# Minibinder mutations against a Nonomuraea rubra dehydrogenase

The target was an NAD(P)-dependent dehydrogenase (short-subunit alcohol dehydrogenase family) from Nonomuraea rubra.

Target sequence: MDVRDPHSWQDLATKVRTTYGRLDLLVNNAGVSTRADLLSTTDDDWDRILRTNLWAPWAGIRTFIEDLTTSPRASVVNIGSIYGHLPPPPPPAPPSSVAYQVSKAGLHMLTRTAAVELAPRGIRVNAVLPGVFVTPLLQDLPAEQLRPRIERAPMARPGDPADVAAAVCYLASPQASFVTGVLLPVDGGYTAS

Starting binder: MTLEERLQEAAEVAFYRGAKSSIANFLFILDEETNSVRVLPVGDDPDDPDDEELDDAVLRARR

A model of the two together, with the target as the first chain:
Amino acid sequence: MDVRDPHSWQDLATKVRTTYGRLDLLVNNAGVSTRADLLSTTDDDWDRILRTNLWAPWAGIRTFIEDLTTSPRASVVNIGSIYGHLPPPPPPAPPSSVAYQVSKAGLHMLTRTAAVELAPRGIRVNAVLPGVFVTPLLQDLPAEQLRPRIERAPMARPGDPADVAAAVCYLASPQASFVTGVLLPVDGGYTAS
Amino acid sequence: MTLEERLQEAAEVAFYRGAKSSIANFLFILDEETNSVRVLPVGDDPDDPDDEELDDAVLRARR
Repeated sequence: MDVRDPHSWQDLATKVRTTYGRLDLLVNNAGVSTRADLLSTTDDDWDRILRTNLWAPWAGIRTFIEDLTTSPRASVVNIGSIYGHLPPPPPPAPPSSVAYQVSKAGLHMLTRTAAVELAPRGIRVNAVLPGVFVTPLLQDLPAEQLRPRIERAPMARPGDPADVAAAVCYLASPQASFVTGVLLPVDGGYTAS
Repeated sequence: MTLEERLQEAAEVAFYRGAKSSIANFLFILDEETNSVRVLPVGDDPDDPDDEELDDAVLRARR
């Protein structure tokens, strides 16, 4: 489906209701970016990035609000970014999209607002803020471009997708029953220092 | 396996899949009575109008 399209969300809701009859955890992980800097970001990239990274999480919560309300263990976990809190490092690091950074900062506030407003429904809303992760595309960068990002974190190593999964599972578990509205960095200390 | 352990395995598969090919939202169905976890990835293939549930066997397999 296209997460930017309201009709796609309505069709998905029908499929979830008829196939499963329930929804217990929504993870808003879809996201896009570009390697444009501040002045080279296009209007089309701006609109697409905000629509995918910020509007779609709100649309997803709105779409599944009744299913989540009836769940005995409802939660929403938004995948934010350390770069919704801090700008990326300057060159030699590759440029990062301002639209991405703004979209993730907005998602962090959406997390807090939704947590407050949905608490009376028994729905907890939290975010995980991943730090630096090495993808196959980043493995092709010169070491001098990649190393400064990795070494900015005190733990001095990249994250693993399993680290994000572990944080999501905790936040979704009964052990987190009094945790809502938190922005949890999984970043090797990047944002702490 | 407990439900929380099944959730951990499913989440690892989901996030490793997202790190390699496409970034999707995830819908999880968590049923304590049947001790089951089901995962529907959504928005990971904009050219395919139908999103498909991750197979339970695939969720248990190594990535």

All structures were computed and all effects came from comparing predicted interfaces, so nothing here was measured.

## 1. Q8S+D31W

As a result of Q8S+D31W, predicted affinity fell sharply from that of the starting binder, which remained the current lead. In the binder's first helix, Q8 had rested against target C169, which the shorter serine only grazed. On the first strand, W31 gave up a salt bridge with target R22 and lay against target D24, S173 and P174. The pose shifted, perhaps to accommodate the bulky ring.

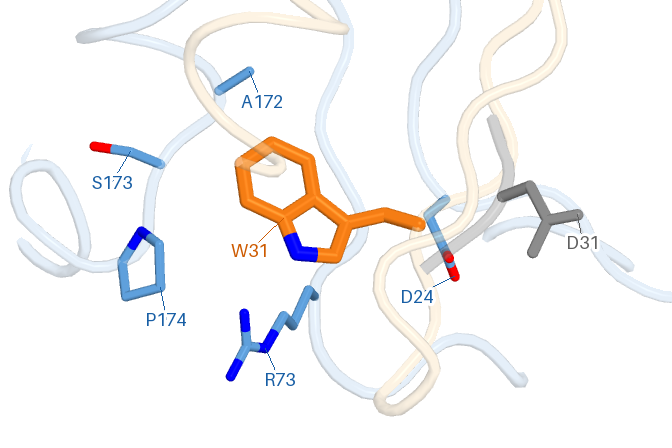
D31W near target D24, S173 and P174, with the old binder laid onto the new pose (old side chain gray, new one orange, target residues blue). Each close-up shows one of several predicted models, with close polar atoms joined by dashes; the discussion ignores those that don't recur across predictions.

## 2. F15K+R63N

After F15K+R63N, predicted affinity was much lower, and the binder could not be placed reliably. Its helix residue F15 had sat against target N29, I79, V164, A165 and V168, whereas its terminal R63 had no stable contact. A charge in that mostly nonpolar patch was the likelier cause.

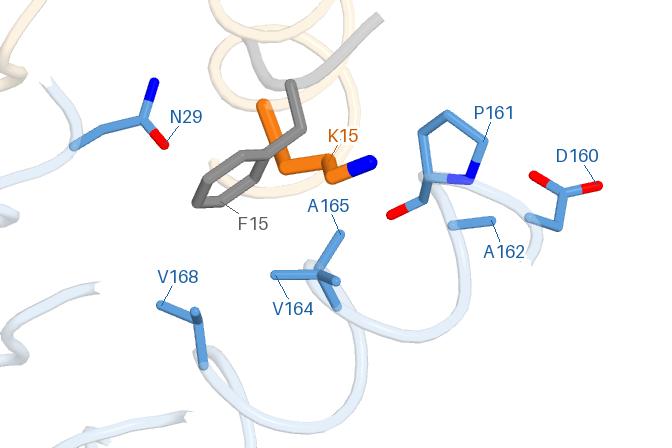
F15K with target N29, V164, A165 and V168.

## 3. E12D+D51H

With E12D+D51H, binding was predicted to be comparable, and the current lead was retained. The shorter D12 in the binder's helix only brushed target A162, and H51 in a loop lost the hydrogen bonds to target M1 and K15. Binder Y16 also lost its hydrogen bond to target D160. None of these contacts appeared essential.

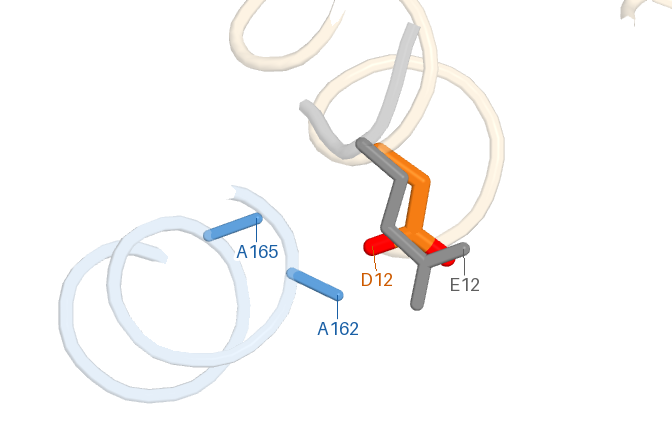
E12D with target A162 and A165.

## 4. N25Q+D51P

The N25Q+D51P variant was predicted to associate with the target more readily, and it became the current lead. Binder strand residue N25 had hydrogen-bonded to the backbone of target N29 and A30. The longer glutamine instead bonded to target N28 and reached target W9 and L26, while binder A24 gained backbone pairing with target N29. Binder P51 made no lasting contact, so the glutamine's reach was the more plausible, though untested, explanation.

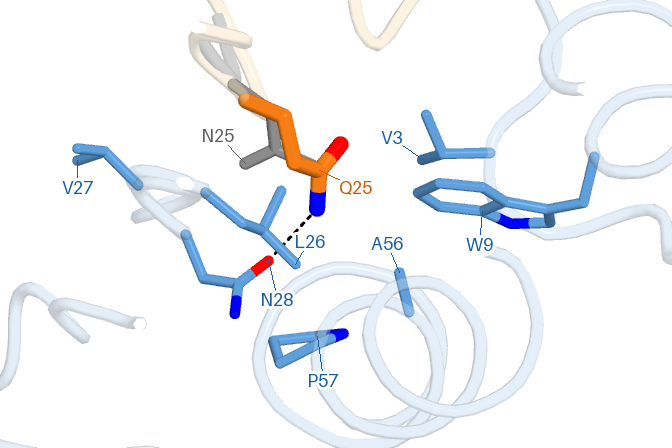
N25Q with target W9, L26 and N28.

## 5. Q25N+F28R

As a result of Q25N+F28R, predicted affinity dropped steeply and no dependable pose emerged. Binder F28 had paired its backbone with target D24 and L25 and laid its ring on target L25 and V27. Asparagine at binder position 25 had been tolerated in the starting design, so suspicion fell on placing a charged arginine against those hydrophobic residues.

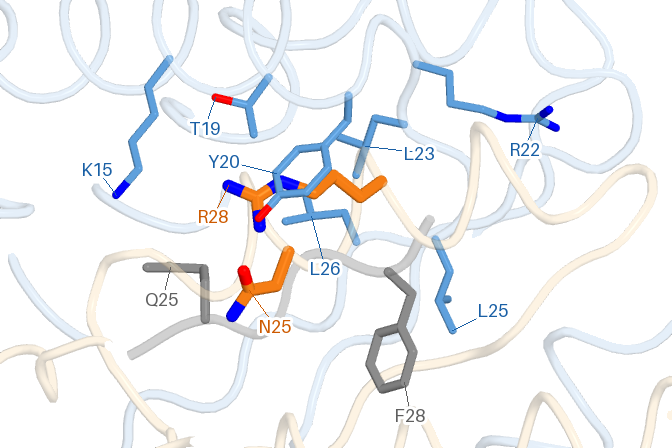
Q25N+F28R laid onto the earlier design's pose, near target Y20, R22, L23, L25 and L26.

## 6. Q25S+L30M

After Q25S+L30M, modelled affinity was lower. The binder's small S25 bonded to the backbone of target N29 and A30, as asparagine had, but no longer reached target W9 or L26. Further along the strand, M30 kept the leucine's contacts with target R22, D24 and R73, although binder E4 lost its salt bridge to that last residue. The result fitted a preference for a longer side chain at 25.

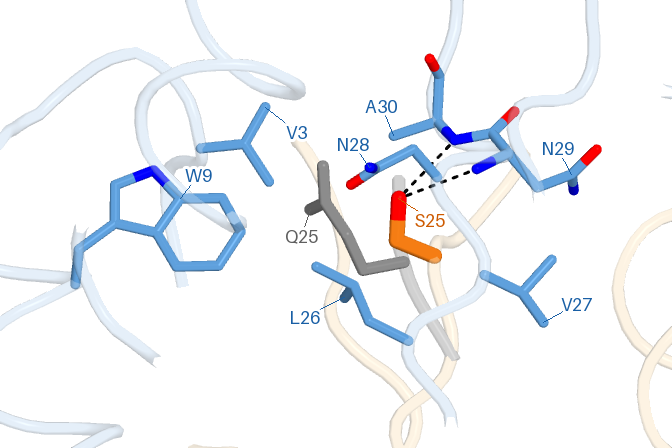
Q25S with target W9, L26, N28, N29 and A30.

## 7. Y16L+P46K

With Y16L+P46K, binding was expected to be poorer. Binder helix residue Y16 had covered target D160 and P161 and hydrogen-bonded to the aspartate. Leucine, lacking both ring and hydroxyl, only skimmed the proline. In a binder loop, K46 lost contact with target D2 and just reached target M1. Either loss could have mattered.

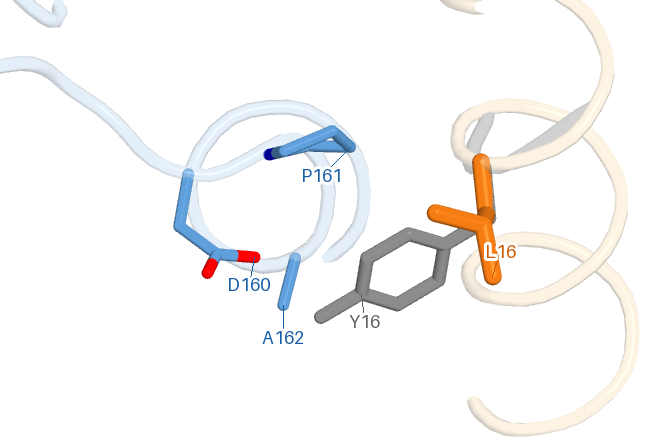
Y16L with target D160, P161 and A162.

## 8. I23L+L30E

The I23L+L30E variant was predicted to associate far less readily than the current lead, and its placement was uncertain. Binder I23, just before the first strand, had made a backbone hydrogen bond to target N29, which leucine could in principle keep. L30E was the harsher change, since it put a negative charge where leucine had lain against acidic target D24.

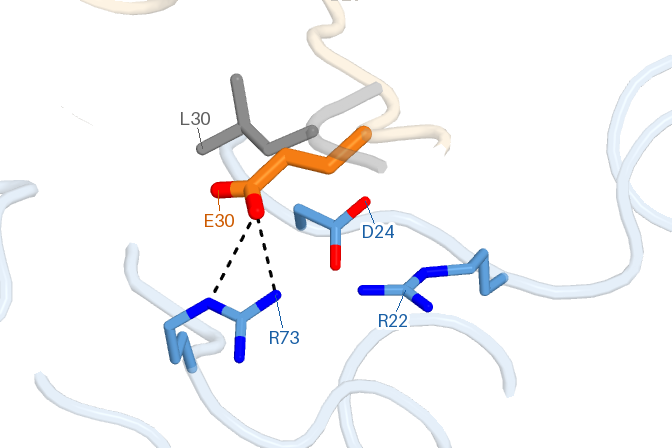
L30E with target R22, D24 and R73.

## 9. A24Y+L30M

As a result of A24Y+L30M, computed affinity decreased greatly. Binder A24 had touched target V3 and paired with the backbone of target N29 and A30. Tyrosine lost the valine contact and part of that pairing, suggesting that it was too large for the start of the strand. Binder M30 again kept the leucine's contacts, and the E4 salt bridge to target R73 again disappeared.

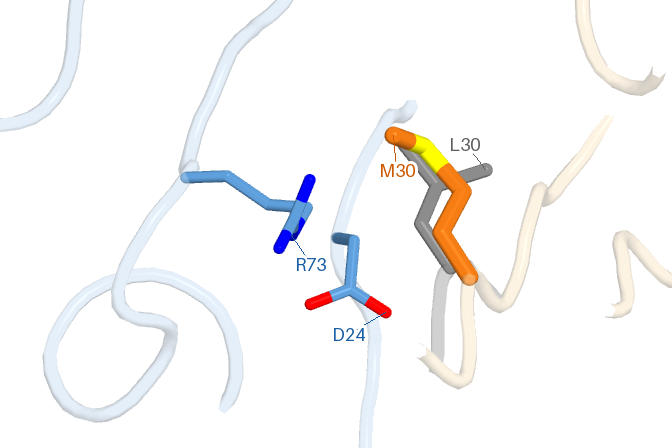
L30M with target D24 and R73.

## 10. Y16L+F28W

After Y16L+F28W, predicted affinity was far lower, with no trustworthy pose. Y16L had still allowed a pose in variant 7, which pointed to F28W as an added burden. Tryptophan was aromatic like the binder's F28, but its larger ring may not have fitted against target L25 and V27.

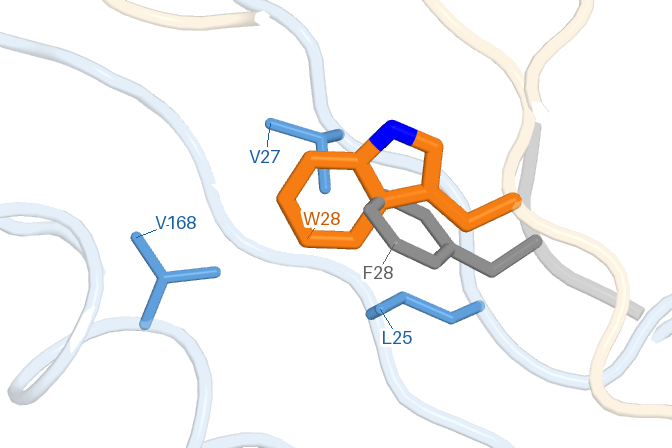
F28W with target L25, V27 and V168.

## 11. I29F+E53V

With I29F+E53V, binding was predicted to be better, and this variant took over as the current lead. Binder strand residue I29 had touched target Y20 and R22. Phenylalanine kept both and added target V16 and L23, plausibly filling that hydrophobic surface more fully. The gain came even though loop residue V53 lost the glutamate's hydrogen bond to target Y20 and binder D31 lost its salt bridge to target R22.

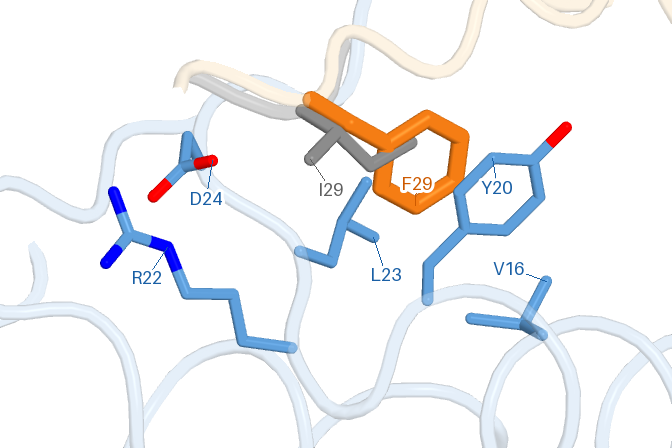
I29F with target V16, Y20, R22 and L23.

## 12. F26V+D44T

The F26V+D44T variant was predicted to associate much less readily. Binder V26 kept its backbone pairing with target V27 but lost the ring's packing against target V27 and N29. In a binder loop, T44 only brushed target T52, where the aspartate had rested. Backbone pairing at 26 seemed insufficient without a sizeable side chain, although the mutations were not separated.

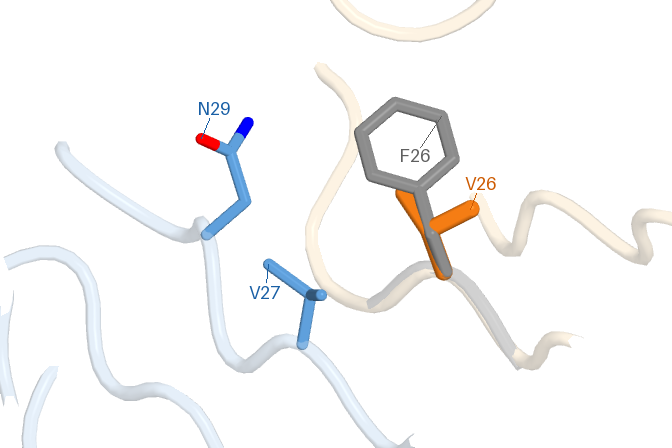
F26V with target V27 and N29.

## 13. A11V+A24G

As a result of A11V+A24G, predicted affinity fell markedly. In the binder's helix, A11 had touched only target A165, while valine also met target V168 and C169. Binder G24 kept its backbone pairing but lost target V3. The valine's extra contacts may have reflected crowding, and glycine may have loosened the strand.

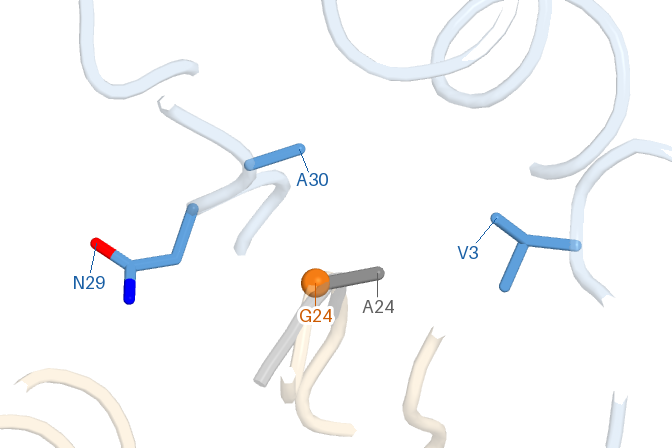
A24G with target V3, N29 and A30.

## 14. A11V+F26M

After A11V+F26M, modelled affinity was much lower. Binder M26 preserved the phenylalanine's backbone pairing and its packing on target V27 and N29. Binder V11 again pressed against target A165, V168 and C169. A second large drop with this branched residue suggested that there was little room between the two helices.

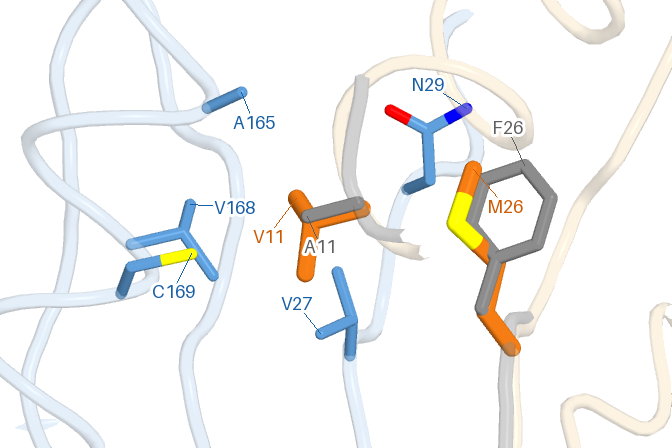
A11V+F26M with target V27, N29, A165, V168 and C169.

## 15. F29H+L30P

With F29H+L30P, binding was expected to be far poorer, and no reliable pose was found. Histidine put a polar ring where binder F29 had covered target V16, Y20, R22 and L23. Binder L30 had made backbone hydrogen bonds to target R22 and D24. Proline has no amide hydrogen to donate and probably disrupted this end of the strand.

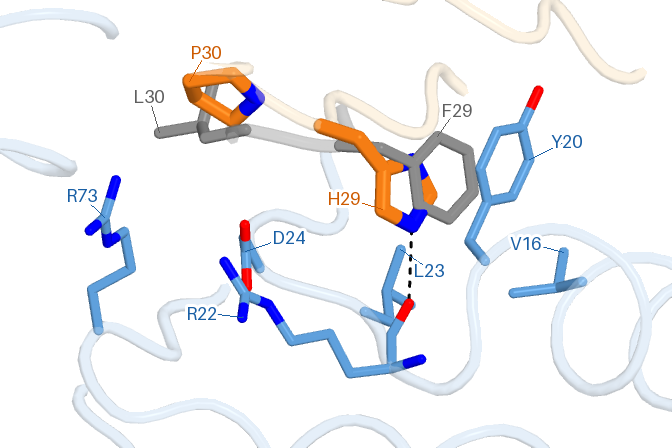
F29H+L30P with target V16, Y20, R22, L23 and D24.

## 16. Q8H+F26M

The Q8H+F26M variant was predicted to associate about as readily as the current lead, which stayed in place. Binder H8 kept the contact with target C169 and added target A166, while M26 again covered target V27 and N29. Methionine thus seemed an adequate substitute for the ring, making A11V the likely cause of the drop in variant 14.

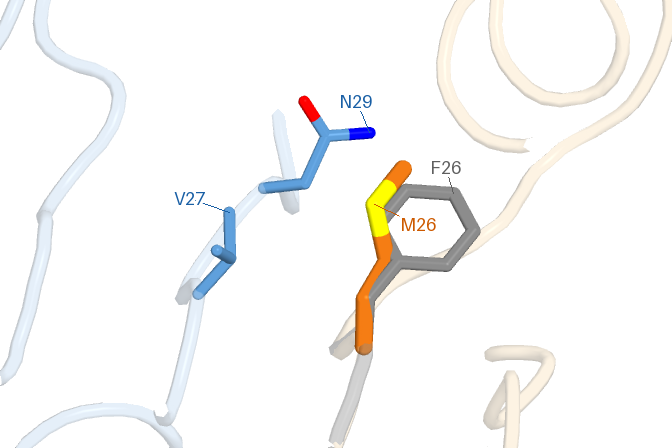
F26M with target V27 and N29.

## 17. Y16L+L27E

As a result of Y16L+L27E, predicted affinity decreased sharply and the binder had no well-defined pose. Its strand residue L27 had nestled against target L23, L26 and F64. Burying a carboxylate among these nonpolar side chains was probably costly, on top of any penalty from Y16L.

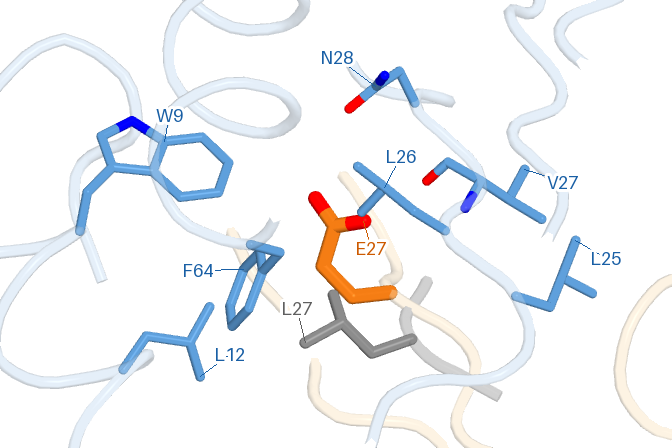
L27E with target L12, L26 and F64.

## Final design and the target's preferences

The best design overall was variant 11, carrying N25Q+I29F+D51P+E53V. It had a confidently modelled interface and was predicted to bind far better than the starting binder.

Final binder: MTLEERLQEAAEVAFYRGAKSSIAQFLFFLDEETNSVRVLPVGDDPDDPDPEVLDDAVLRARR

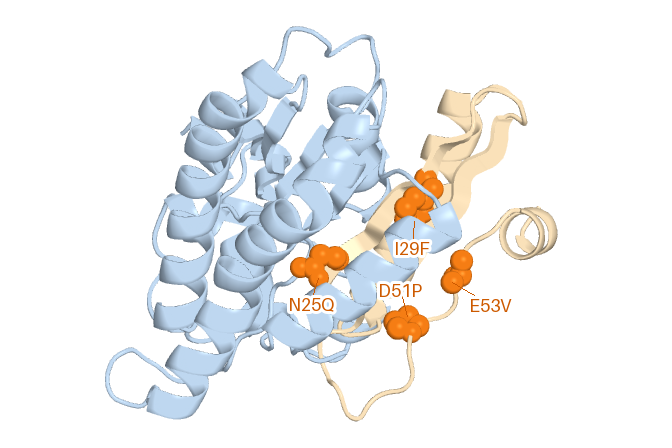
The whole final complex, with the target pale blue, the binder pale orange and side chains that differ from the start as orange spheres.

Because mutations came in pairs, preferences at single positions remained inferences. The predictions favored a binder strand, residues 24 to 30, hydrogen-bonded along the backbone of target R22 to A30. Its preferred side chains were alanine at 24, glutamine at 25 reaching target W9, phenylalanine or methionine at 26, leucine at 27 and 30, and phenylalanine at 28 and 29. On the binder's helix, they favored a small A11 against target A165, F15 in the nonpolar patch around target V164 and V168, and Y16 over target D160 and P161. Binder positions 12 and 51 appeared tolerant, and position 8 accepted histidine.

The predictions argued against charges at binder positions 15, 27, 28 and 30, extra bulk at 11, 24, 28 and 31, short side chains at 25 and 26, and glycine or proline in the pairing strand.